The binder covered a mostly helical surface of a tetratricopeptide repeat protein from Cytophagales, where aromatic and leucine side chains lay among charged ones.

Target sequence: MNQDRINQLKKFIEEDPNDPFPKYALALEHLKDNKTISRQLFEELLEKHPDYLGTYYHAAALFAELDEFDIAEDIYKRGIDQAKNQKDAHSLKELQSAYLNFQFEN

Starting minibinder, 92 residues: SEEDEAWLAALQLLALIRRVAGRNDPLVPEVKRIFEEYFRNGGRPSPEFVRKLEDVVDRLGERIDDESARAVLSNLKEKFGAALRRLERRAQ

Predicted complex (target, then binder):
């Protein structure tokens, strides 16, 4: 975890609160050391920026790690649908593979 | 760490683009996409990640007349160059 990066990301959020990117990057910055902060940021991203495809992979993996399997499954399914709607073949392939692995492990 | 410096430099590059070229400049979403690819690949910096950032630095530099912004951009390029050399040594 790097405090200078966190400080810069917080400045980006203050400058444009509607930009999903710095919230997404901040959630990943906290992912190892503060899962409560990461979960809250991912929940905000899922609610306010459902079209931001980057969220789904990492958010679903976090909820699965926290044993919130019903929530993790819902996030995978929502992400797959969103990737199809945007015709983003790369994101779709990545999410489908992650969801398959999730099903085998849980 | 060395990866931390490349990350910080990449965020500073994004801030510089927004300041001198504008929030709607095409380089803004390009840098964001480079970060998103980095995160999808496990959050590990690679020579490819740094090379893409260096390319953005060069393209922004061709468009800037501001001497202060050029100095900042030159410093960022030096940081990316050092990171690239380190990452390439590890990849061997």
């Amino acid at each position: 975890m790097n405090q200078d990066r966190i400080n810069q990301l917080k400045k980006f959020i203050e400058e444009d609160p509607n930009d999903p990117f710095p919230k997404y990057a901040l959630a990943l910055e906290h992912l190892k050391d503060n899962k409560t902060i990461s979960r809250q940021l991912f929940e905000e991203l899922l609610e306010k920026h459902p079209d931001y495809l980057g969220t789904y992979y990492h958010a679903a993996a976090l909820f699965a790690e926290l044993d919130e399997f019903d929530i993790a499954e819902d996030i995978y399914k929502r992400g797959i649908d969103q990737a199809k709607n945007q015709k983003d073949a790369h994101s779709l392939k990545e999410l489908q593979s992650a969801y398959l692995n999730f099903q085998f492990e849980n | 760490s060395e990866e931390d410096e490349a990350w910080l430099a990449a965020l500073q590059l994004l801030a510089l683009i927004r300041r001198v070229a504008g929030r709607n400049d095409p380089l803004v979403p390009e840098v964001k996409r480079i970060f998103e690819e980095y995160f999808r690949n496990g959050g590990r910096p690679s020579p490819e990640f740094v090379r893409k950032l260096e390319d953005v630095v060069d393209r922004l530099g061709e468009r800037i007349d501001d001497e202060s912004a050029r100095a900042v951009l030159s410093n960022l390029k030096e940081k990316f160059g050092a990171a690239l050399r380190r990452l390439e040594r590890r990849a061997q």

All structures and binding outcomes here were computed, so they are plausible estimates rather than measurements.

## Candidate 1: D4E

Asp4, in the binder's first helix, formed a salt bridge with target Arg5. With D4E, the design was predicted to bind about as well, and the start remained the running best. The longer glutamate only grazed Arg5, suggesting that the bridge contributed little.

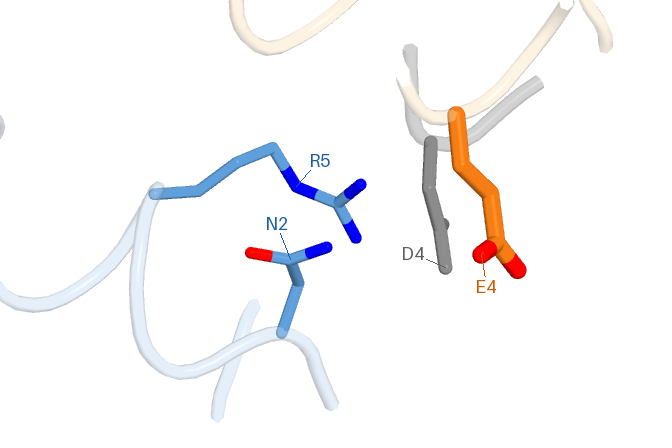
D4E beside target Asn2 and Arg5, with the old side chain gray, the new one orange and target residues blue. Here and below, any dashes link polar atoms that lie close in one sampled model; some don't hold up in repeat predictions, and the text doesn't count them.

## Candidate 2: E36I

E36I replaced a second-helix glutamate that lay against target Tyr52 and hydrogen-bonded to it. Predicted binding hardly changed, and the replacement was not kept. Isoleucine made little contact with Tyr52, so the hydrogen bond appeared dispensable.

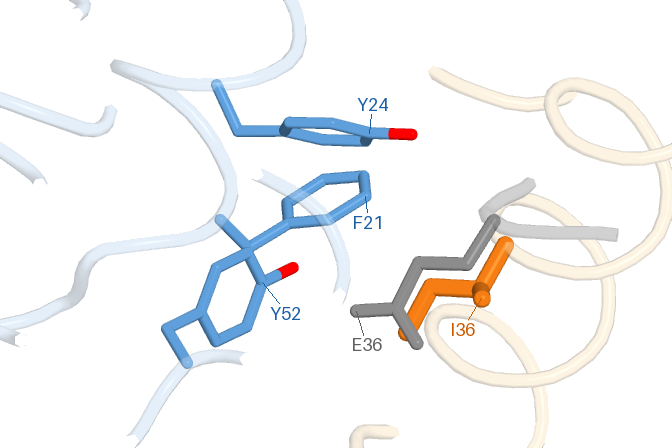
E36I with target Phe21, Tyr24 and Tyr52.

## Candidate 3: R18Y

Arg18, in the binder's first helix, rested on target Phe12 and paired with target Glu15. R18Y was predicted to bind far more tightly and became the running best. Tyrosine gave up the salt bridge but stayed on Phe12, which binder Leu11 now also reached. An aromatic ring probably suited this hydrophobic patch better than a flexible, charged chain.

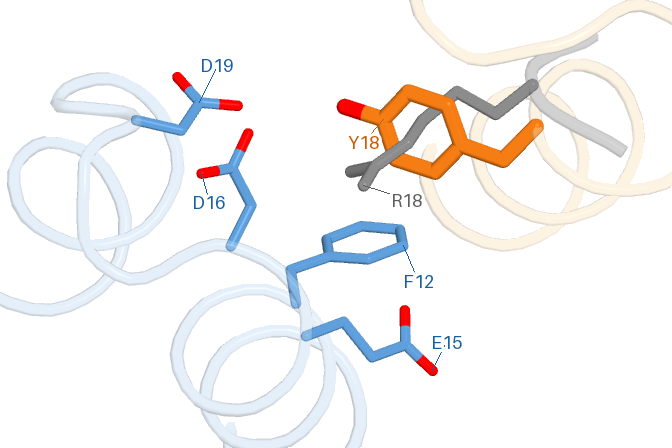
R18Y with target Phe12, Glu15, Asp16 and Asp19.

## Candidate 4: L8D+R40W

L8D+R40W changed first-helix Leu8, which touched target Asp4 and Arg5, and second-helix Arg40, which touched target Tyr57 and formed a salt bridge with target Glu94. The pair was predicted to bind worse and was dropped.

Asp8 hydrogen-bonded to target Asn2 and paired with Arg5, Trp40 kept both neighbours without the bridge, and binder Leu11 lost target Phe12. Reduced nonpolar packing or the missing bridge could have been responsible, but neither replacement was tested alone.

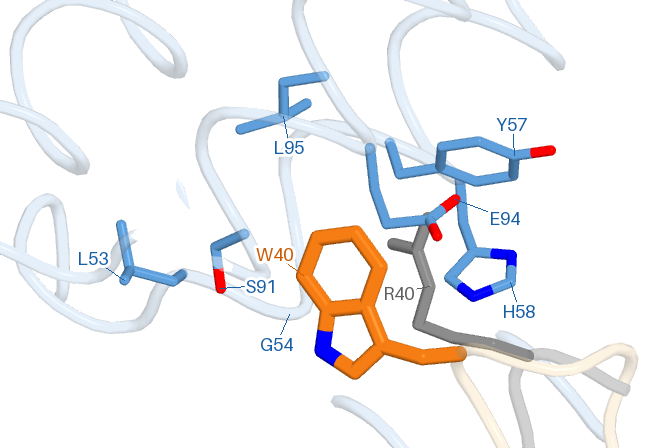
R40W with target residues including Tyr57, His58 and Glu94.

## Candidate 5: Y18N

Y18N put a small amide in place of the binder's ring on target Phe12. This candidate was predicted to bind more weakly and was set aside. Asparagine scarcely reached Phe12, binder Leu11 lost that contact, and binder Arg23 lost a salt bridge to target Glu15. The patch seemed to need a larger nonpolar surface.

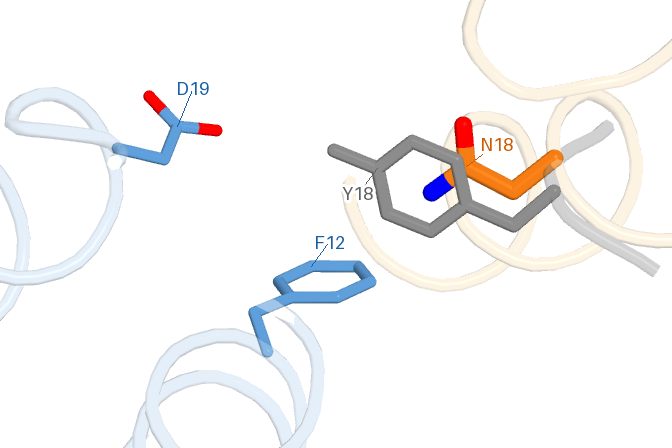
Y18N with target Phe12 and Asp19.

## Candidate 6: K32R

Lys32, in the binder's second helix, formed a salt bridge with target Asp19 and lay along target Phe21. The prediction for K32R was weaker binding, so lysine stayed. Arginine made the same contacts, which left the decline unexplained.

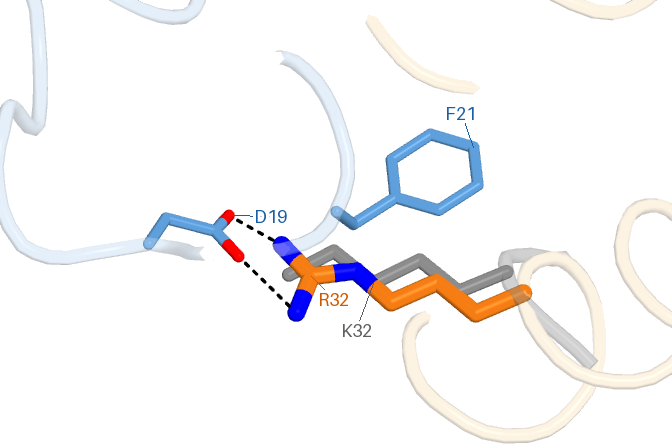
K32R with target Asp19 and Phe21.

## Candidate 7: E36R

E36R reversed the charge of the binder residue hydrogen-bonded to target Tyr52. It was predicted to bind no better or worse and was not adopted. Arginine only brushed target Tyr24, Tyr52, Leu53, Gly54 and Ser91, suggesting that charge mattered little here.

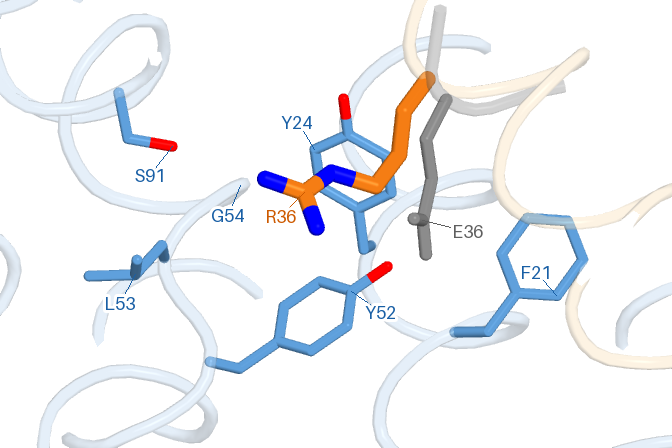
E36R with target residues including Tyr24, Tyr52 and Ser91.

## Candidate 8: R23K+K32R

R23K+K32R altered binder Arg23, a loop residue paired with target Glu15, along with Lys32, which contacted target Asp19 and Phe21. The combination was predicted to bind far worse and was discarded.

Lys23 paired with target Asp16 instead, while Arg32 kept the old contacts. Since K32R alone had cost less, R23K probably added to the loss, perhaps by leaving Glu15.

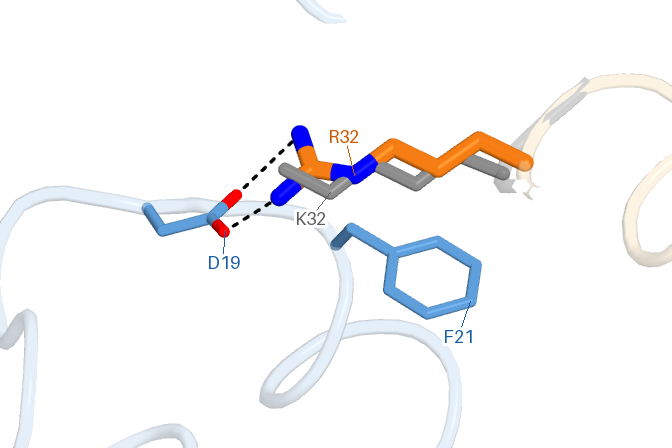
K32R, from the paired replacement, with target Asp19 and Phe21.

## Candidate 9: L8I

L8I exchanged the binder leucine lying against target Asp4 and Arg5 for its isomer. The design was predicted to bind more weakly, and leucine was retained.

Isoleucine kept both contacts, but binder Leu11 lost Arg5. New contacts from binder Asp4, Trp7 and Arg23 to target Asn2, Leu9 and Asp16, respectively, did not compensate. Branching nearer the backbone may have disturbed how the helix sat.

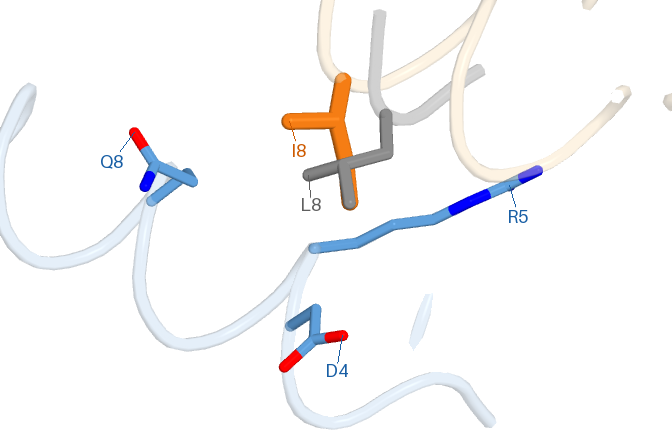
L8I with target Asp4, Arg5 and Gln8.

## Candidate 10: E36M

Binder Glu36, the hydrogen-bond partner of target Tyr52, became methionine in E36M. Binding was predicted to be similar, and the running best stood. Methionine settled against target Tyr24, possibly trading one modest interaction for another.

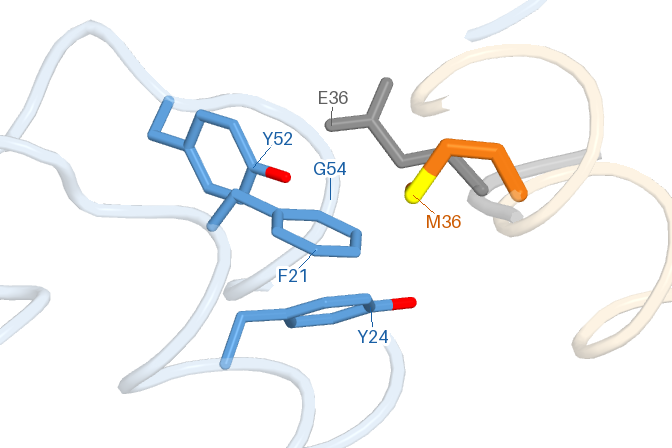
E36M with target Phe21, Tyr24, Tyr52 and Gly54.

## Candidate 11: L14F

Leu14, in the binder's first helix, touched both Phe12 and Phe21 of the target. L14F was predicted to bind far more weakly and was not carried forward.

Phe14 held only Phe21. Binder Tyr18 left Phe12 and hydrogen-bonded to target Asp19, while binder Arg23 switched from target Glu15 to Asp16. Binder Leu11 also lost target Arg5, although binder Trp7 gained target Leu9. The ring was probably too bulky, displacing its neighbours around Phe12.

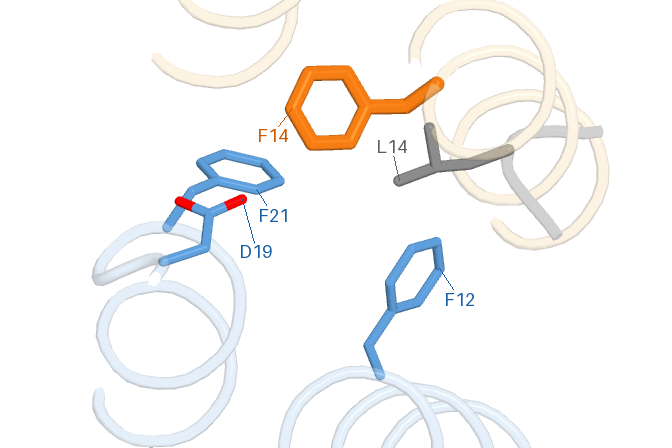
L14F with target Phe12, Asp19 and Phe21.

## Candidate 12: W7Y

Trp7, in the binder's first helix, leaned on target Arg5. With W7Y, the design was predicted to bind better, and the replacement joined R18Y in the running best. Tyrosine kept the Arg5 contact. A smaller ring may have fitted more easily, though the contacts did not show why.

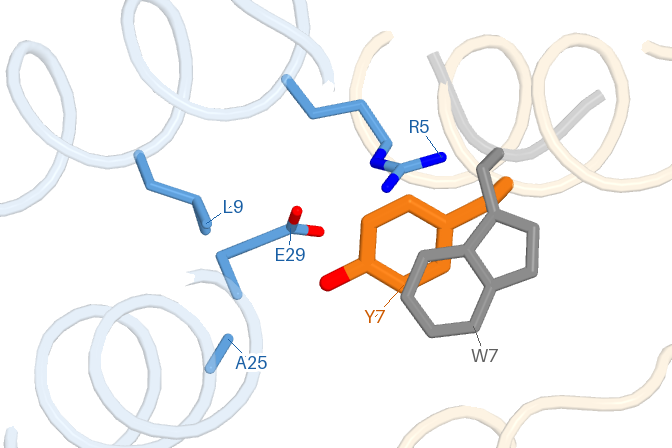
W7Y with target Arg5, Leu9, Ala25 and Glu29.

## Candidate 13: N41Q

N41Q lengthened a second-helix residue that had no lasting contact with the target. Predicted binding stayed level, so asparagine remained. Glutamine did not engage the target either, which likely explained the result.

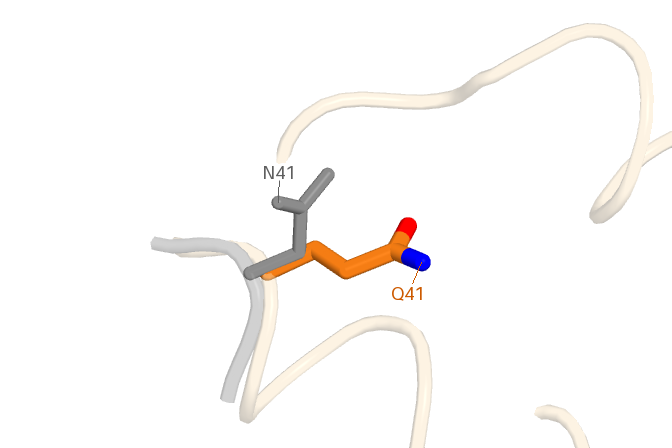
N41Q, with no target residue near enough to draw.

## Candidate 14: V72A

Val72 lay in the binder's fourth helix, without a consistent target partner. V72A was predicted to bind much as before and was left out. Alanine also lacked a partner, and the binder apparently tolerated the smaller side chain.

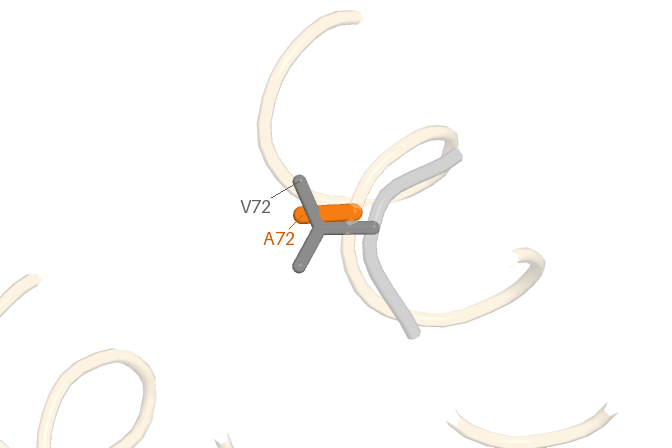
V72A, with no target residue close enough to show.

## Candidate 15: Y18F

Y18F removed the hydroxyl from the binder ring resting on target Phe12. The two versions were predicted to bind about equally, and tyrosine was kept. Phenylalanine preserved the contact, supporting the idea that the ring did the work.

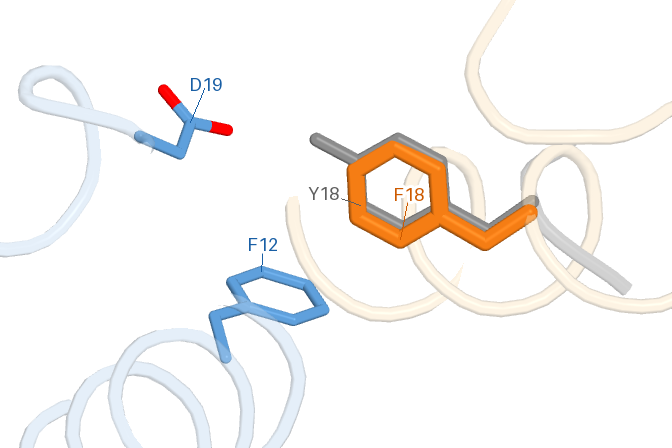
Y18F with target Phe12 and Asp19.

## Candidate 16: D4N

D4N neutralized the binder aspartate paired with target Arg5. No clear change in binding was predicted, and aspartate stayed. Asparagine only skimmed target Asn2 and Arg5, again implying that this salt bridge was worth little.

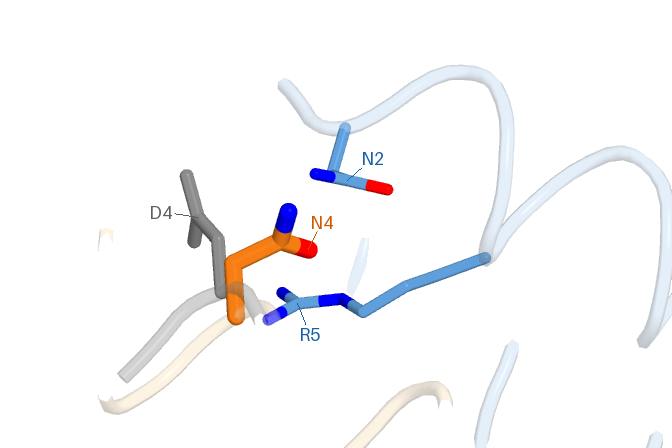
D4N with target Asn2 and Arg5.

## Candidate 17: Y7F+N24D

Y7F+N24D changed binder Tyr7, which lay against target Arg5, and loop residue Asn24, which had no stable target contact. The pair was predicted to bind more tightly, and both replacements entered the running best.

Phe7 stayed on Arg5, Asp24 found no regular partner, and binder Arg40 lost a hydrogen bond to target His90. These contacts did not account for the gain, and neither replacement could be credited separately.

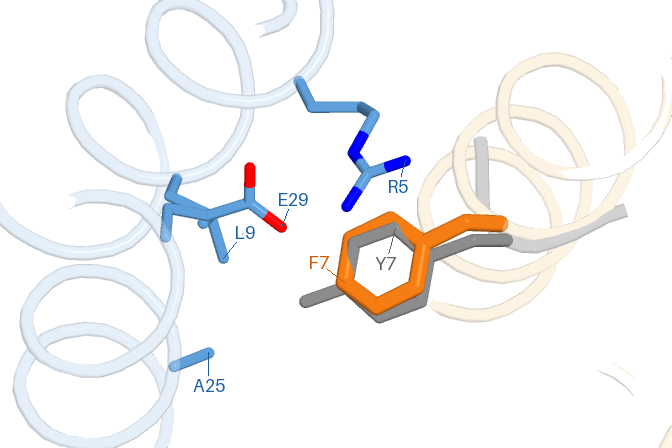
Y7F with target Arg5, Leu9, Ala25 and Glu29.

## Candidate 18: R23Y

R23Y replaced the binder's loop arginine, which formed a salt bridge with target Glu15. The candidate was predicted to bind worse, so arginine remained. Tyrosine hydrogen-bonded to Glu15, but a neutral group probably could not match the charge pairing.

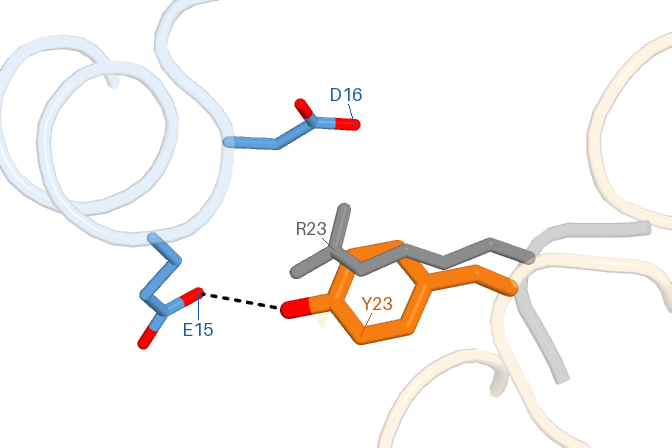
R23Y with target Glu15 and Asp16.

## The resulting design

The overall best was candidate 17, which carried W7F+R18Y+N24D relative to the start and was predicted to bind far more tightly than that design. Its interface was modelled with confidence.

Final sequence: SEEDEAFLAALQLLALIYRVAGRDDPLVPEVKRIFEEYFRNGGRPSPEFVRKLEDVVDRLGERIDDESARAVLSNLKEKFGAALRRLERRAQ

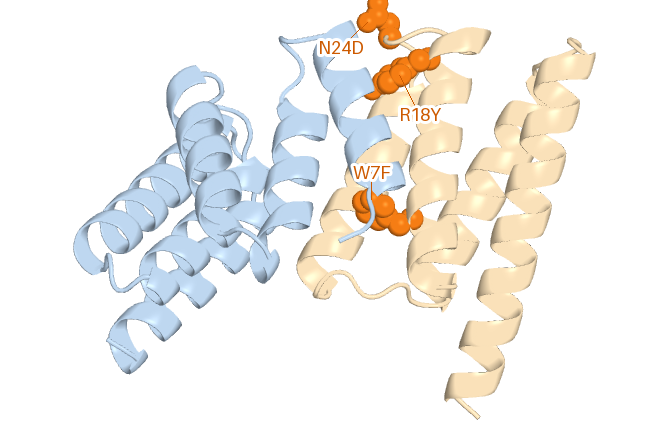
The final complex, with the target pale blue, the binder pale orange and side chains that differ from the start as orange spheres.

## What this target wanted from a binder

The predictions favored close nonpolar packing over target Phe12 and Phe21. Binder Leu11, Leu14, Ala15 and Tyr18 surrounded Phe12, with either tyrosine or phenylalanine serving at position 18. Binder Phe35 covered Phe21, and binder Phe39 met target Tyr24, Ala25 and Leu28, though positions 11, 15, 35 and 39 were never varied. Near target Arg5, the preference was for leucine at binder position 8 and a single aromatic ring at 7, where phenylalanine was tested only alongside N24D.

Among charged contacts, the predictions favored binder Arg23 facing target Glu15 and binder Lys32 facing target Asp19. Binder Arg40 paired with target Glu94, but its contribution was not isolated. Positions 4, 36, 41 and 72 tolerated the replacements tried without benefit.

The changes to avoid, by these predictions, were a bulky ring at 14, a small polar residue or arginine at 18, and loss of arginine at 23. Even the conservative L8I and K32R were disfavored, although each kept its own contacts.